# Varying a minibinder against FAM136A

The target was protein FAM136A from Delphacidae.

Target sequence: MVEEQKRRLENEFHRLLDDLDKSHLRKLQYDMHMCAAQCCQTKDGTMEQVHQCMKNCNIPVDNAQTVVQNEVSSIQTRLERCIMQCNDDVRDDMSPNPTSAEMTKYNQKFESCASKCFDNVLLNIPKLANKITQKLKDAY

Starting binder: SPNMDEILFLLIDFIAVALDFLLSVGRQQFSEELKEKLREMVERIKEMLKENPDDEFLKRELEEAERKYKIVEEKVKEQKKQ

Backbone model:
């Protein structure tokens, strides 16, 4: 039951990252490589100067990675907290020695609750995409 | 630093594995498949840390993956004894 919601979230998340790659991140990666290639064309630079030049080329990509990592981690934490609350709520209702039938009922309650957690996060994927895009533009 | 594609794929896998773990805890059912996924995640993060040893994000994720792996490893063994 929850497996379909989980699969949908994984697919939507993959699509979000693929879209970000096409619209913003791939260009930054291209710029990083072109910048580094230019660092290596100098005849007058020392080895240390070329190394530092190339390290500086990484900064925009490194900043973008941090933005994506932080925003993805934030929504993952929210989802984990929601599912953990589902588990706690079911365990608080559970008798000390549940029968097999009672265990099945509690597992169904957990699955239903967890499914709502996935649905809520799925509704917020467009907001996540917009937030990441805006932060990437602000880093420029 | 790691390639951006590598980070994006890692993030996708982090979510998938973390959710599998949480659902396993809620279901009180742990699989060899989840154990193997966590083992592979630990190894993958360790390889990335060889290239970026000071990455605090990867360090935190490694600690969490190792913790989850130990829990799942123990639970799978307990289930086999039953």
């Amino acid at each position: 039951m929850v497996e379909e919601q989980k699969r949908r979230l994984e697919n939507e998340f993959h699509r979000l990252l693929d879209d970000l790659d096409k619209s913003h991140l791939r260009k930054l990666q291209y710029d990083m490589h072109m910048c580094a290639a230019q660092c290596c064309q100098t005849k007058d630079g020392t080895m240390e100067q070329v190394h530092q030049c190339m390290k500086n080329c990484n900064i925009p990509v490194d900043n973008a990675q941090t933005v994506v990592q932080n925003e993805v981690s934030s929504i993952q934490t929210r989802l984990e907290r929601c599912i953990m609350q589902c588990n706690d709520d079911v365990r608080d209702d559970m008798s000390p020695n549940p029968t097999s039938a009672e265990m099945t009922k509690y597992n169904q309650k957990f699955e239903s609750c967890a499914s709502k957690c996935f649905d809520n996060v799925l509704l917020n994927i467009p907001k996540l995409a917009n937030k990441i895009t805006q932060k990437l533009k602000d880093a420029y | 630093s790691p390639n951006m594609d590598e980070i994006l794929f890692l993030l996708i896998d982090f979510i998938a594995v973390a959710l599998d773990f949480l659902l396993s805890v809620g279901r009180q059912q742990f699989s060899e498949e989840l154990k193997e996924k966590l083992r592979e995640m630990v190894e993958r993060i360790k390889e990335m840390l060889k290239e970026n040893p000071d990455d605090e994000f990867l360090k935190r994720e490694l600690e969490e993956a190792e913790r989850k792996y130990k829990i799942v490893e123990e639970k799978v063994k307990e289930q086999k004894k039953q």

All structures and binding outcomes described here came from computation, and none was measured.

## 1. Position 27

Glycine in place of Arg27 was predicted to diminish binding greatly. The arginine, on the binder's first helix, had formed salt bridges with target Glu3 and Glu111, whereas glycine only grazed target Asn107 and Phe110. Losing a long, positively charged side chain beside this acidic pair probably removed an anchor. The starting design remained the parent.

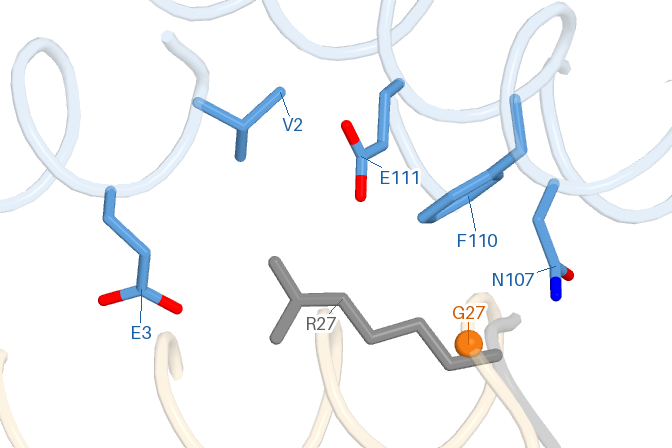
Glycine in place of Arg27 near target Glu3 and Glu111, with the old side chain gray, the new residue orange and the target's residues blue. Throughout, dashed lines are the polar contacts of just the one model drawn; a bond that most other predictions lack is treated as absent in the text.

## 2. Positions 19 and 27

With arginine in place of Leu19 and leucine in place of Arg27, the variant was predicted to bind far worse and was dropped. No reliable binding arrangement emerged. Leu19 had rested against target Lys6, Leu79 and Phe118, an unpromising setting for a positive charge, but the lost Arg27 salt bridges could equally have been responsible.

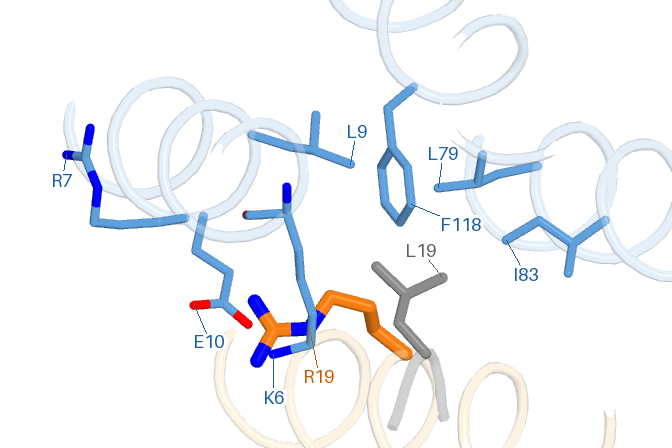
Arginine in place of Leu19, overlaid on the parent's pose, near target Lys6, Leu79 and Phe118.

## 3. Positions 8 and 27

Isoleucine in place of Leu8, together with phenylalanine in place of Arg27, made the modelled interface deteriorate sharply. The binder could not be placed with confidence. Isoleucine might have fitted differently against target Leu17 and Leu25, and phenylalanine offered the glutamates no charge. The effects could not be separated, and neither mutation was kept.

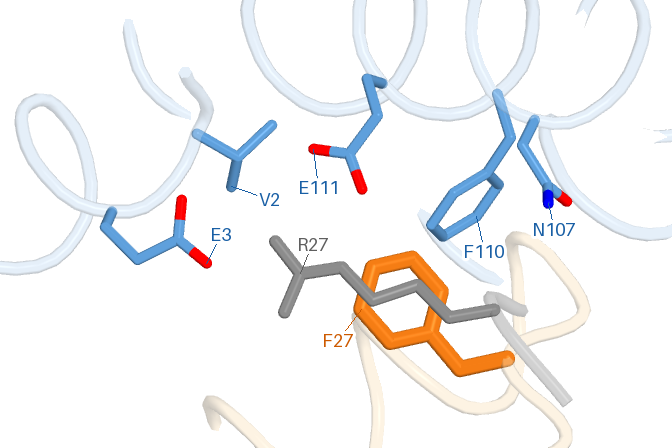
Phenylalanine in place of Arg27, overlaid on the parent's pose, near target Glu3, Phe110 and Glu111.

## 4. Position 15

Asparagine in place of Ile15 was predicted to weaken binding severely and was discarded. Midway along the first helix, isoleucine had touched target Phe13, Val72 and Gln76. The variant had no dependable pose, perhaps because a polar amide suited this largely hydrophobic patch poorly.

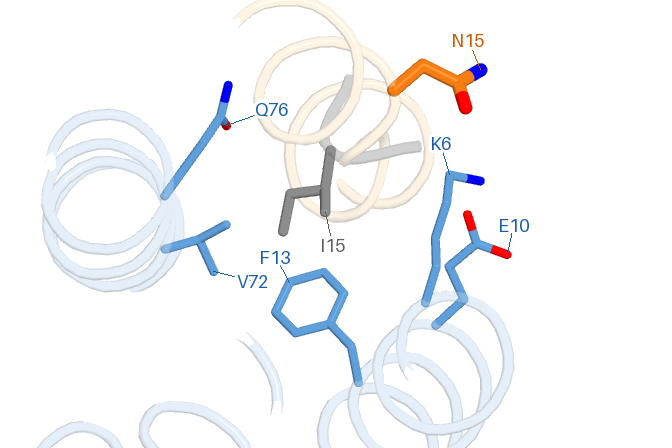
Asparagine in place of Ile15, overlaid on the parent's pose, near target Phe13, Val72 and Gln76.

## 5. Position 57

Tryptophan in place of Phe57 left predicted binding about the same. Both rings leaned on target Gln69 from the binder's third helix, so the extra bulk found no new partner. The parent kept its phenylalanine.

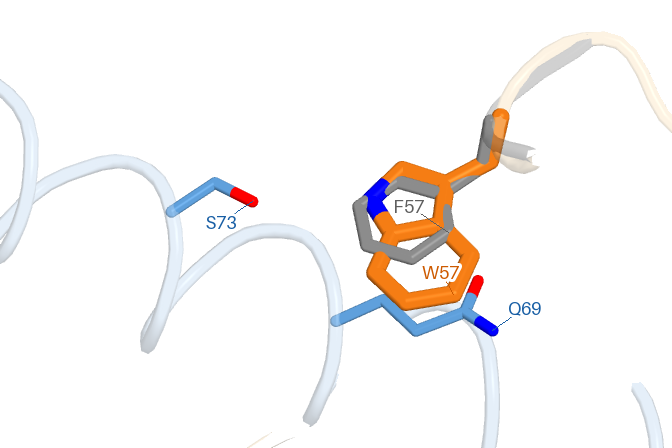
Tryptophan in place of Phe57, beside target Gln69 and Ser73.

## 6. Positions 15 and 27

A variant with leucine in place of Ile15 and glutamate in place of Arg27 was predicted to bind worse and was set aside. The binder shifted, with Leu15 meeting target Gln76 and Leu79. Glu27 hydrogen-bonded to target Gln69, far from the acidic pair. Charge repulsion may have encouraged the move, although the leucine could also have contributed.

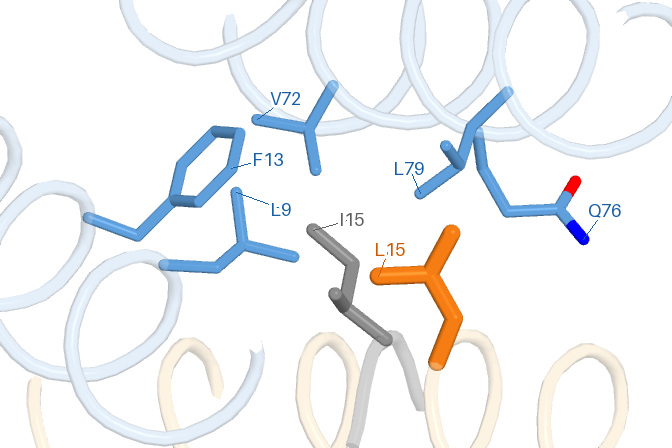
Leucine in place of Ile15, among target Phe13, Val72, Gln76 and Leu79.

## 7. Positions 22 and 25

The modelled interface deteriorated with glycine in place of Leu22 and alanine in place of Val25, so the parent stood. Leu22 had lain against target Glu80 and Ile83, while glycine scarcely reached Ile83. Position 25 lost only a faint contact with target Asn87. Reduced packing and glycine's tendency to loosen helices were plausible causes, though neither mutation was tested alone.

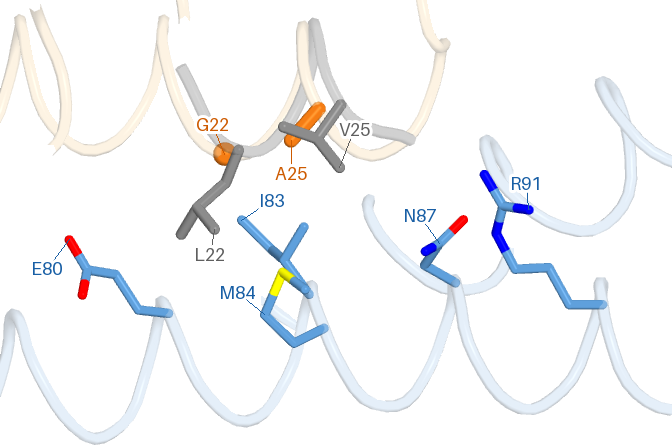
Glycine in place of Leu22 and alanine in place of Val25, near target Glu80, Ile83 and Asn87.

## 8. Position 23

Isoleucine in place of Leu23 made little difference to predicted binding and was not adopted. Leucine had contacted target Val2, Lys6, Phe110 and Phe118, but isoleucine retained only Val2. The contacts did not explain why this cost so little.

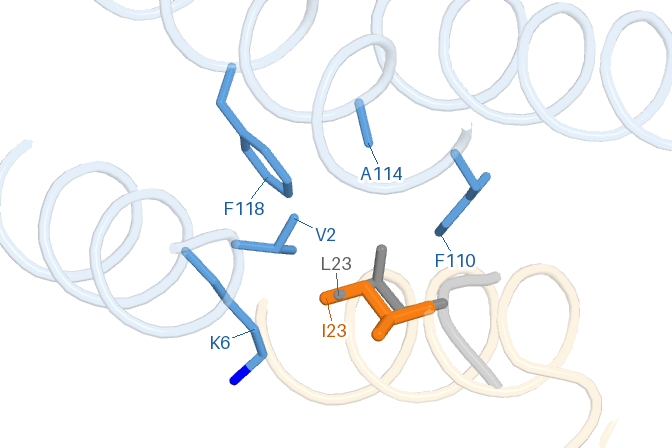
Isoleucine in place of Leu23, near target Val2, Lys6, Phe110 and Phe118.

## 9. Positions 15 and 23

Valine in place of Ile15, combined with glutamine in place of Leu23, was predicted to diminish binding greatly. In a shifted pose, Val15 only brushed target Gln76 and Leu79, while Gln23 hovered near target Leu17 and Val72. A polar group may have been unwelcome among leucine's former aromatic neighbours, but this pair could not establish that. The parent was unchanged.

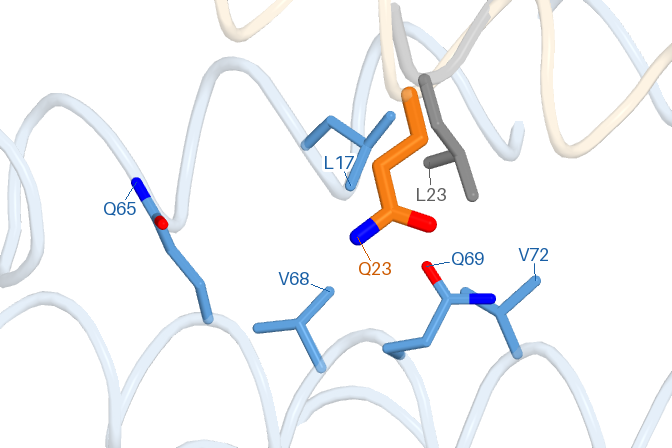
Glutamine in place of Leu23 near target Leu17, Val68 and Val72, with the parent overlaid on the new pose.

## 10. Position 28

With tyrosine in place of Gln28, the modelled interface deteriorated badly, and the mutation was dropped. This loop residue had made only glancing contact with target Arg91. Tyrosine hydrogen-bonded to target Asp21 and touched target Gln29 in a different pose altogether. These new contacts apparently did not make up for leaving the original arrangement.

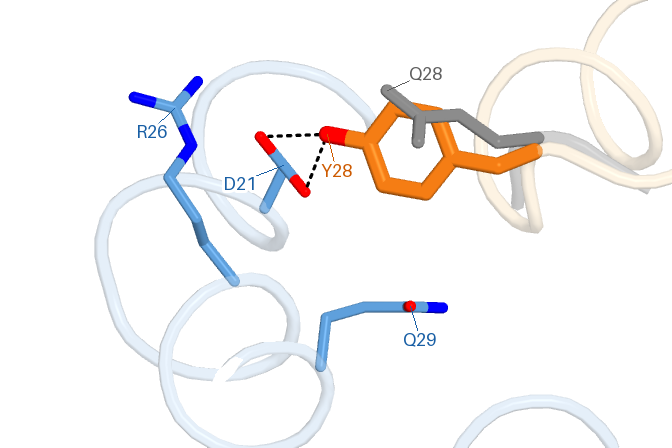
Tyrosine in place of Gln28 near target Asp21 and Gln29, with the parent overlaid on the new pose.

## 11. Position 27

Leucine in place of Arg27, this time alone, was predicted to bind far worse and was discarded. No trustworthy pose emerged. Like glycine, leucine could not pair with target Glu3 and Glu111. This mutation could account for the second variant's result, leaving the effect of arginine at position 19 unresolved.

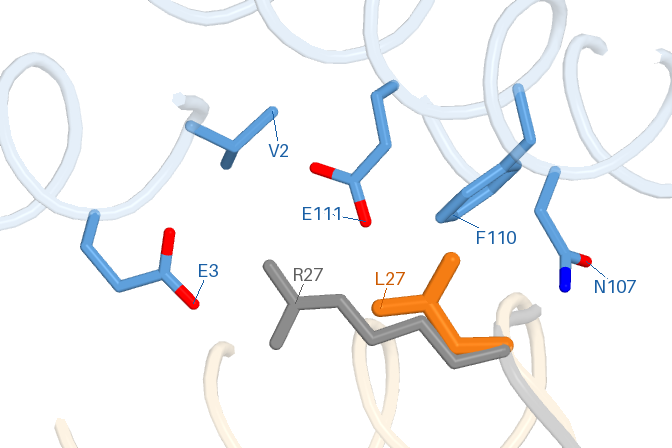
Leucine in place of Arg27, overlaid on the parent's pose, near target Glu3, Phe110 and Glu111.

## 12. Position 15

Tyrosine in place of Ile15 caused a steep decline in predicted binding, so isoleucine stayed. The binder's placement was again uncertain. The ring may have been too large for the space by target Phe13 and Val72, which, with the asparagine result, suggested a preference for compact hydrophobic side chains.

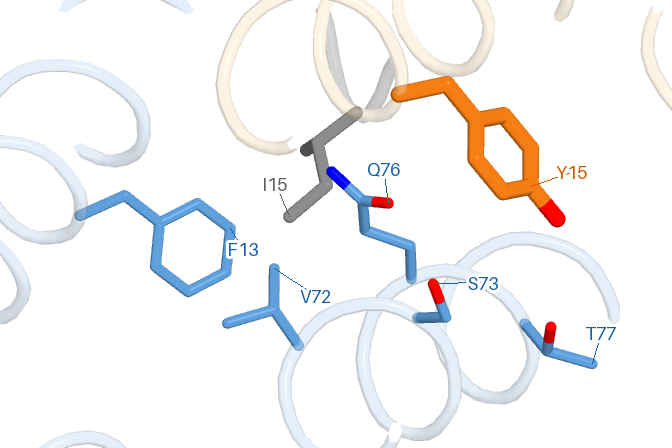
Tyrosine in place of Ile15, near target Phe13, Val72 and Gln76.

## 13. Positions 7 and 15

Threonine in place of Ile7, with valine in place of Ile15, was predicted to boost binding, and this variant became the parent. Near the start of the first helix, Thr7 kept isoleucine's contact with target Gln69 and added a hydrogen bond to target Gln65, a natural partner for a hydroxyl. Val15 touched only target Phe13.

Binder Pro2 also gained a backbone hydrogen bond to target Gln29, and binder Asp5 no longer lay near the like-charged target Asp21. Neither mutation could be credited alone, but valine was evidently acceptable here, making Gln23 the likelier problem in the ninth variant.

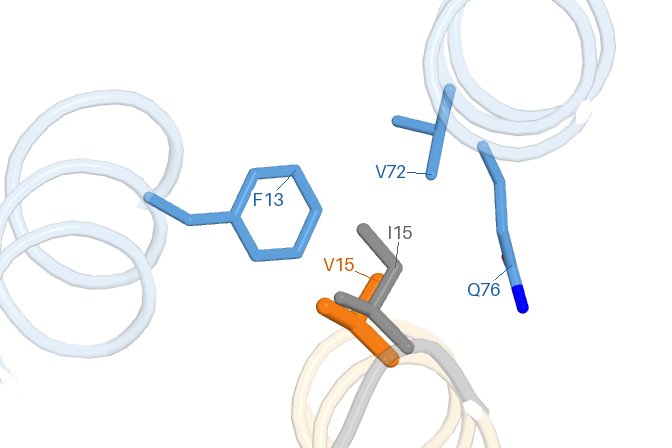
Valine in place of Ile15, near target Phe13, Val72 and Gln76.

## 14. Positions 16 and 26

The variant with methionine in place of Ala16 and glutamate in place of Gly26 was predicted to bind worse and was not kept. Both small residues had only skimmed the target. In a different pose, Met16 met target Gln76, Leu79 and Glu80, and Glu26 met target Leu17 and Leu25. Either larger side chain might have crowded the original arrangement.

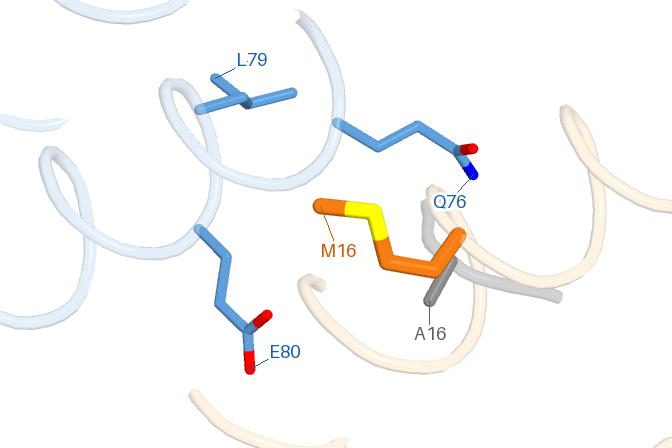
Methionine in place of Ala16 near target Gln76, Leu79 and Glu80, with the parent overlaid on the new pose.

## 15. Positions 2 and 23

With alanine in place of Pro2 and isoleucine in place of Leu23, the modelled interface deteriorated, and the parent stood. Alanine preserved the backbone hydrogen bond to target Gln29 but lost proline's packing against target Asn58 and Val61. Ile23 lost target Lys6 and Phe110. Since Ile23 had been neutral in the earlier parent, suspicion fell tentatively on removing the proline ring.

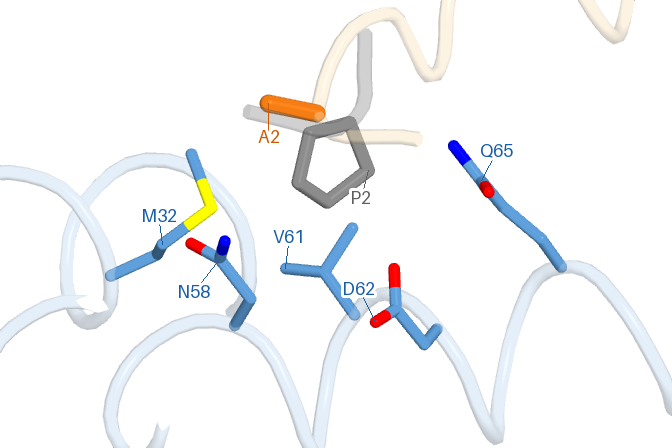
Alanine in place of Pro2, near target Met32, Asn58 and Val61.

## 16. Positions 11 and 22

Asparagine in place of Leu11 and valine in place of Leu22 left the modelled interface about as good as before, and were not carried forward. Position 11 exchanged target Gln69 and Val72 for target Phe13. Val22 lost target Ile83 but kept Glu80 and reached Gln76 and Leu79. Gains and losses may have cancelled.

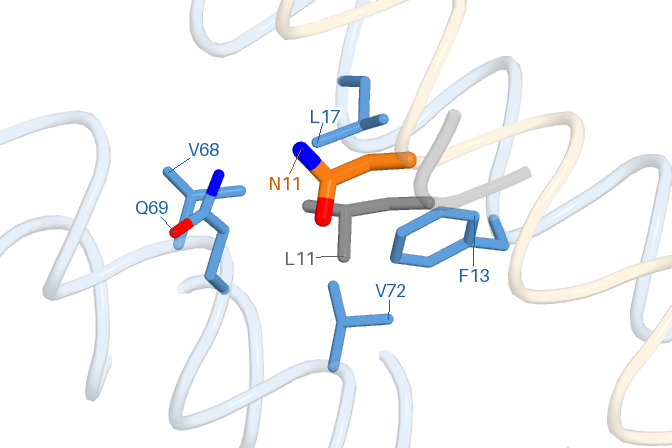
Asparagine in place of Leu11, near target Phe13, Gln69 and Val72.

## 17. Positions 25 and 27

Leucine in place of both Val25 and Arg27 was predicted to diminish binding greatly, and the variant was dropped. The binder took another pose, with Leu25 making no lasting target contact and Leu27 lying against target Gln65 and Val68. Losing the salt bridges was again the likeliest cause.

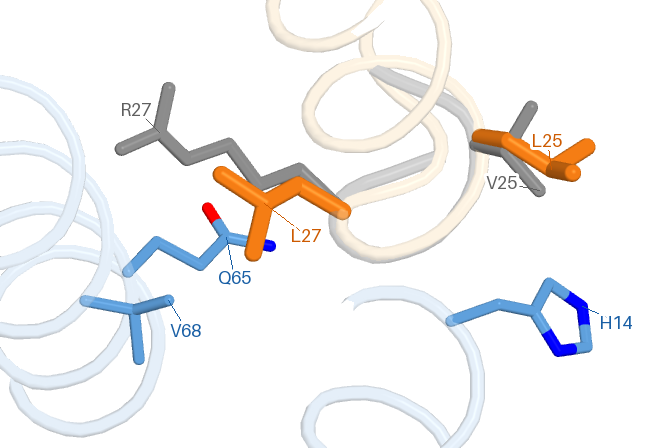
Leucine in place of Val25 and Arg27 near target His14, Gln65 and Val68, with the parent overlaid on the new pose.

## 18. Position 11

The modelled interface improved with histidine in place of Leu11, and the mutation was kept. Histidine retained target Gln69 and Val72 and also reached target Ser73. Its flat, polar ring may have suited this partly polar surface better than leucine. The pose shifted too, with binder Met4 gaining target Gln29 and Val61 as Pro2 lost its packing, so the benefit need not have been purely local.

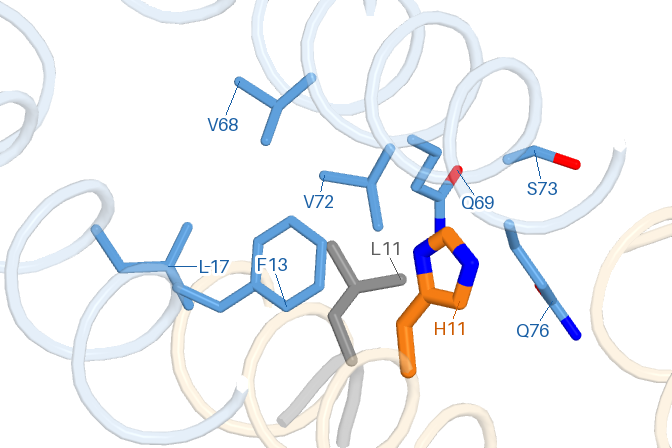
Histidine in place of Leu11, near target Gln69, Val72 and Ser73.

This variant, carrying Thr7, His11 and Val15, was the best overall. It had a confidently modelled interface and was predicted to bind far better than the starting design.

Final binder: SPNMDETLFLHIDFVAVALDFLLSVGRQQFSEELKEKLREMVERIKEMLKENPDDEFLKRELEEAERKYKIVEEKVKEQKKQ

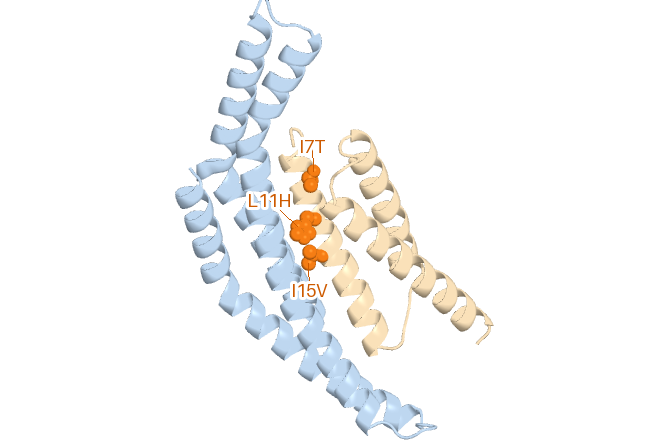
The final complex, with the target pale blue, the binder pale orange and the side chains that differ from the start as orange spheres.

## What the predictions favored

The predictions favored a first helix with a hydrophobic face and a positive charge at its end. Arg27, paired with target Glu3 and Glu111, was the clearest requirement, as every variant lacking it was predicted to bind worse. Binder Met4, Leu8, Ile12, Leu19, Leu22 and Leu23 supplied much of the nonpolar packing, and binder Asp20 formed a salt bridge with target Lys6, though most of these were never varied alone.

Position 15 suited compact isoleucine or valine, with asparagine and tyrosine best avoided. Beside target Gln65, Gln69 and Ser73, polar side chains were welcome: histidine at position 11 and, less certainly, threonine at position 7. The predictions argued against tyrosine at position 28 and, from paired mutations only, against glycine at 22, glutamine at 23, alanine at 2 and larger residues at 16 and 26.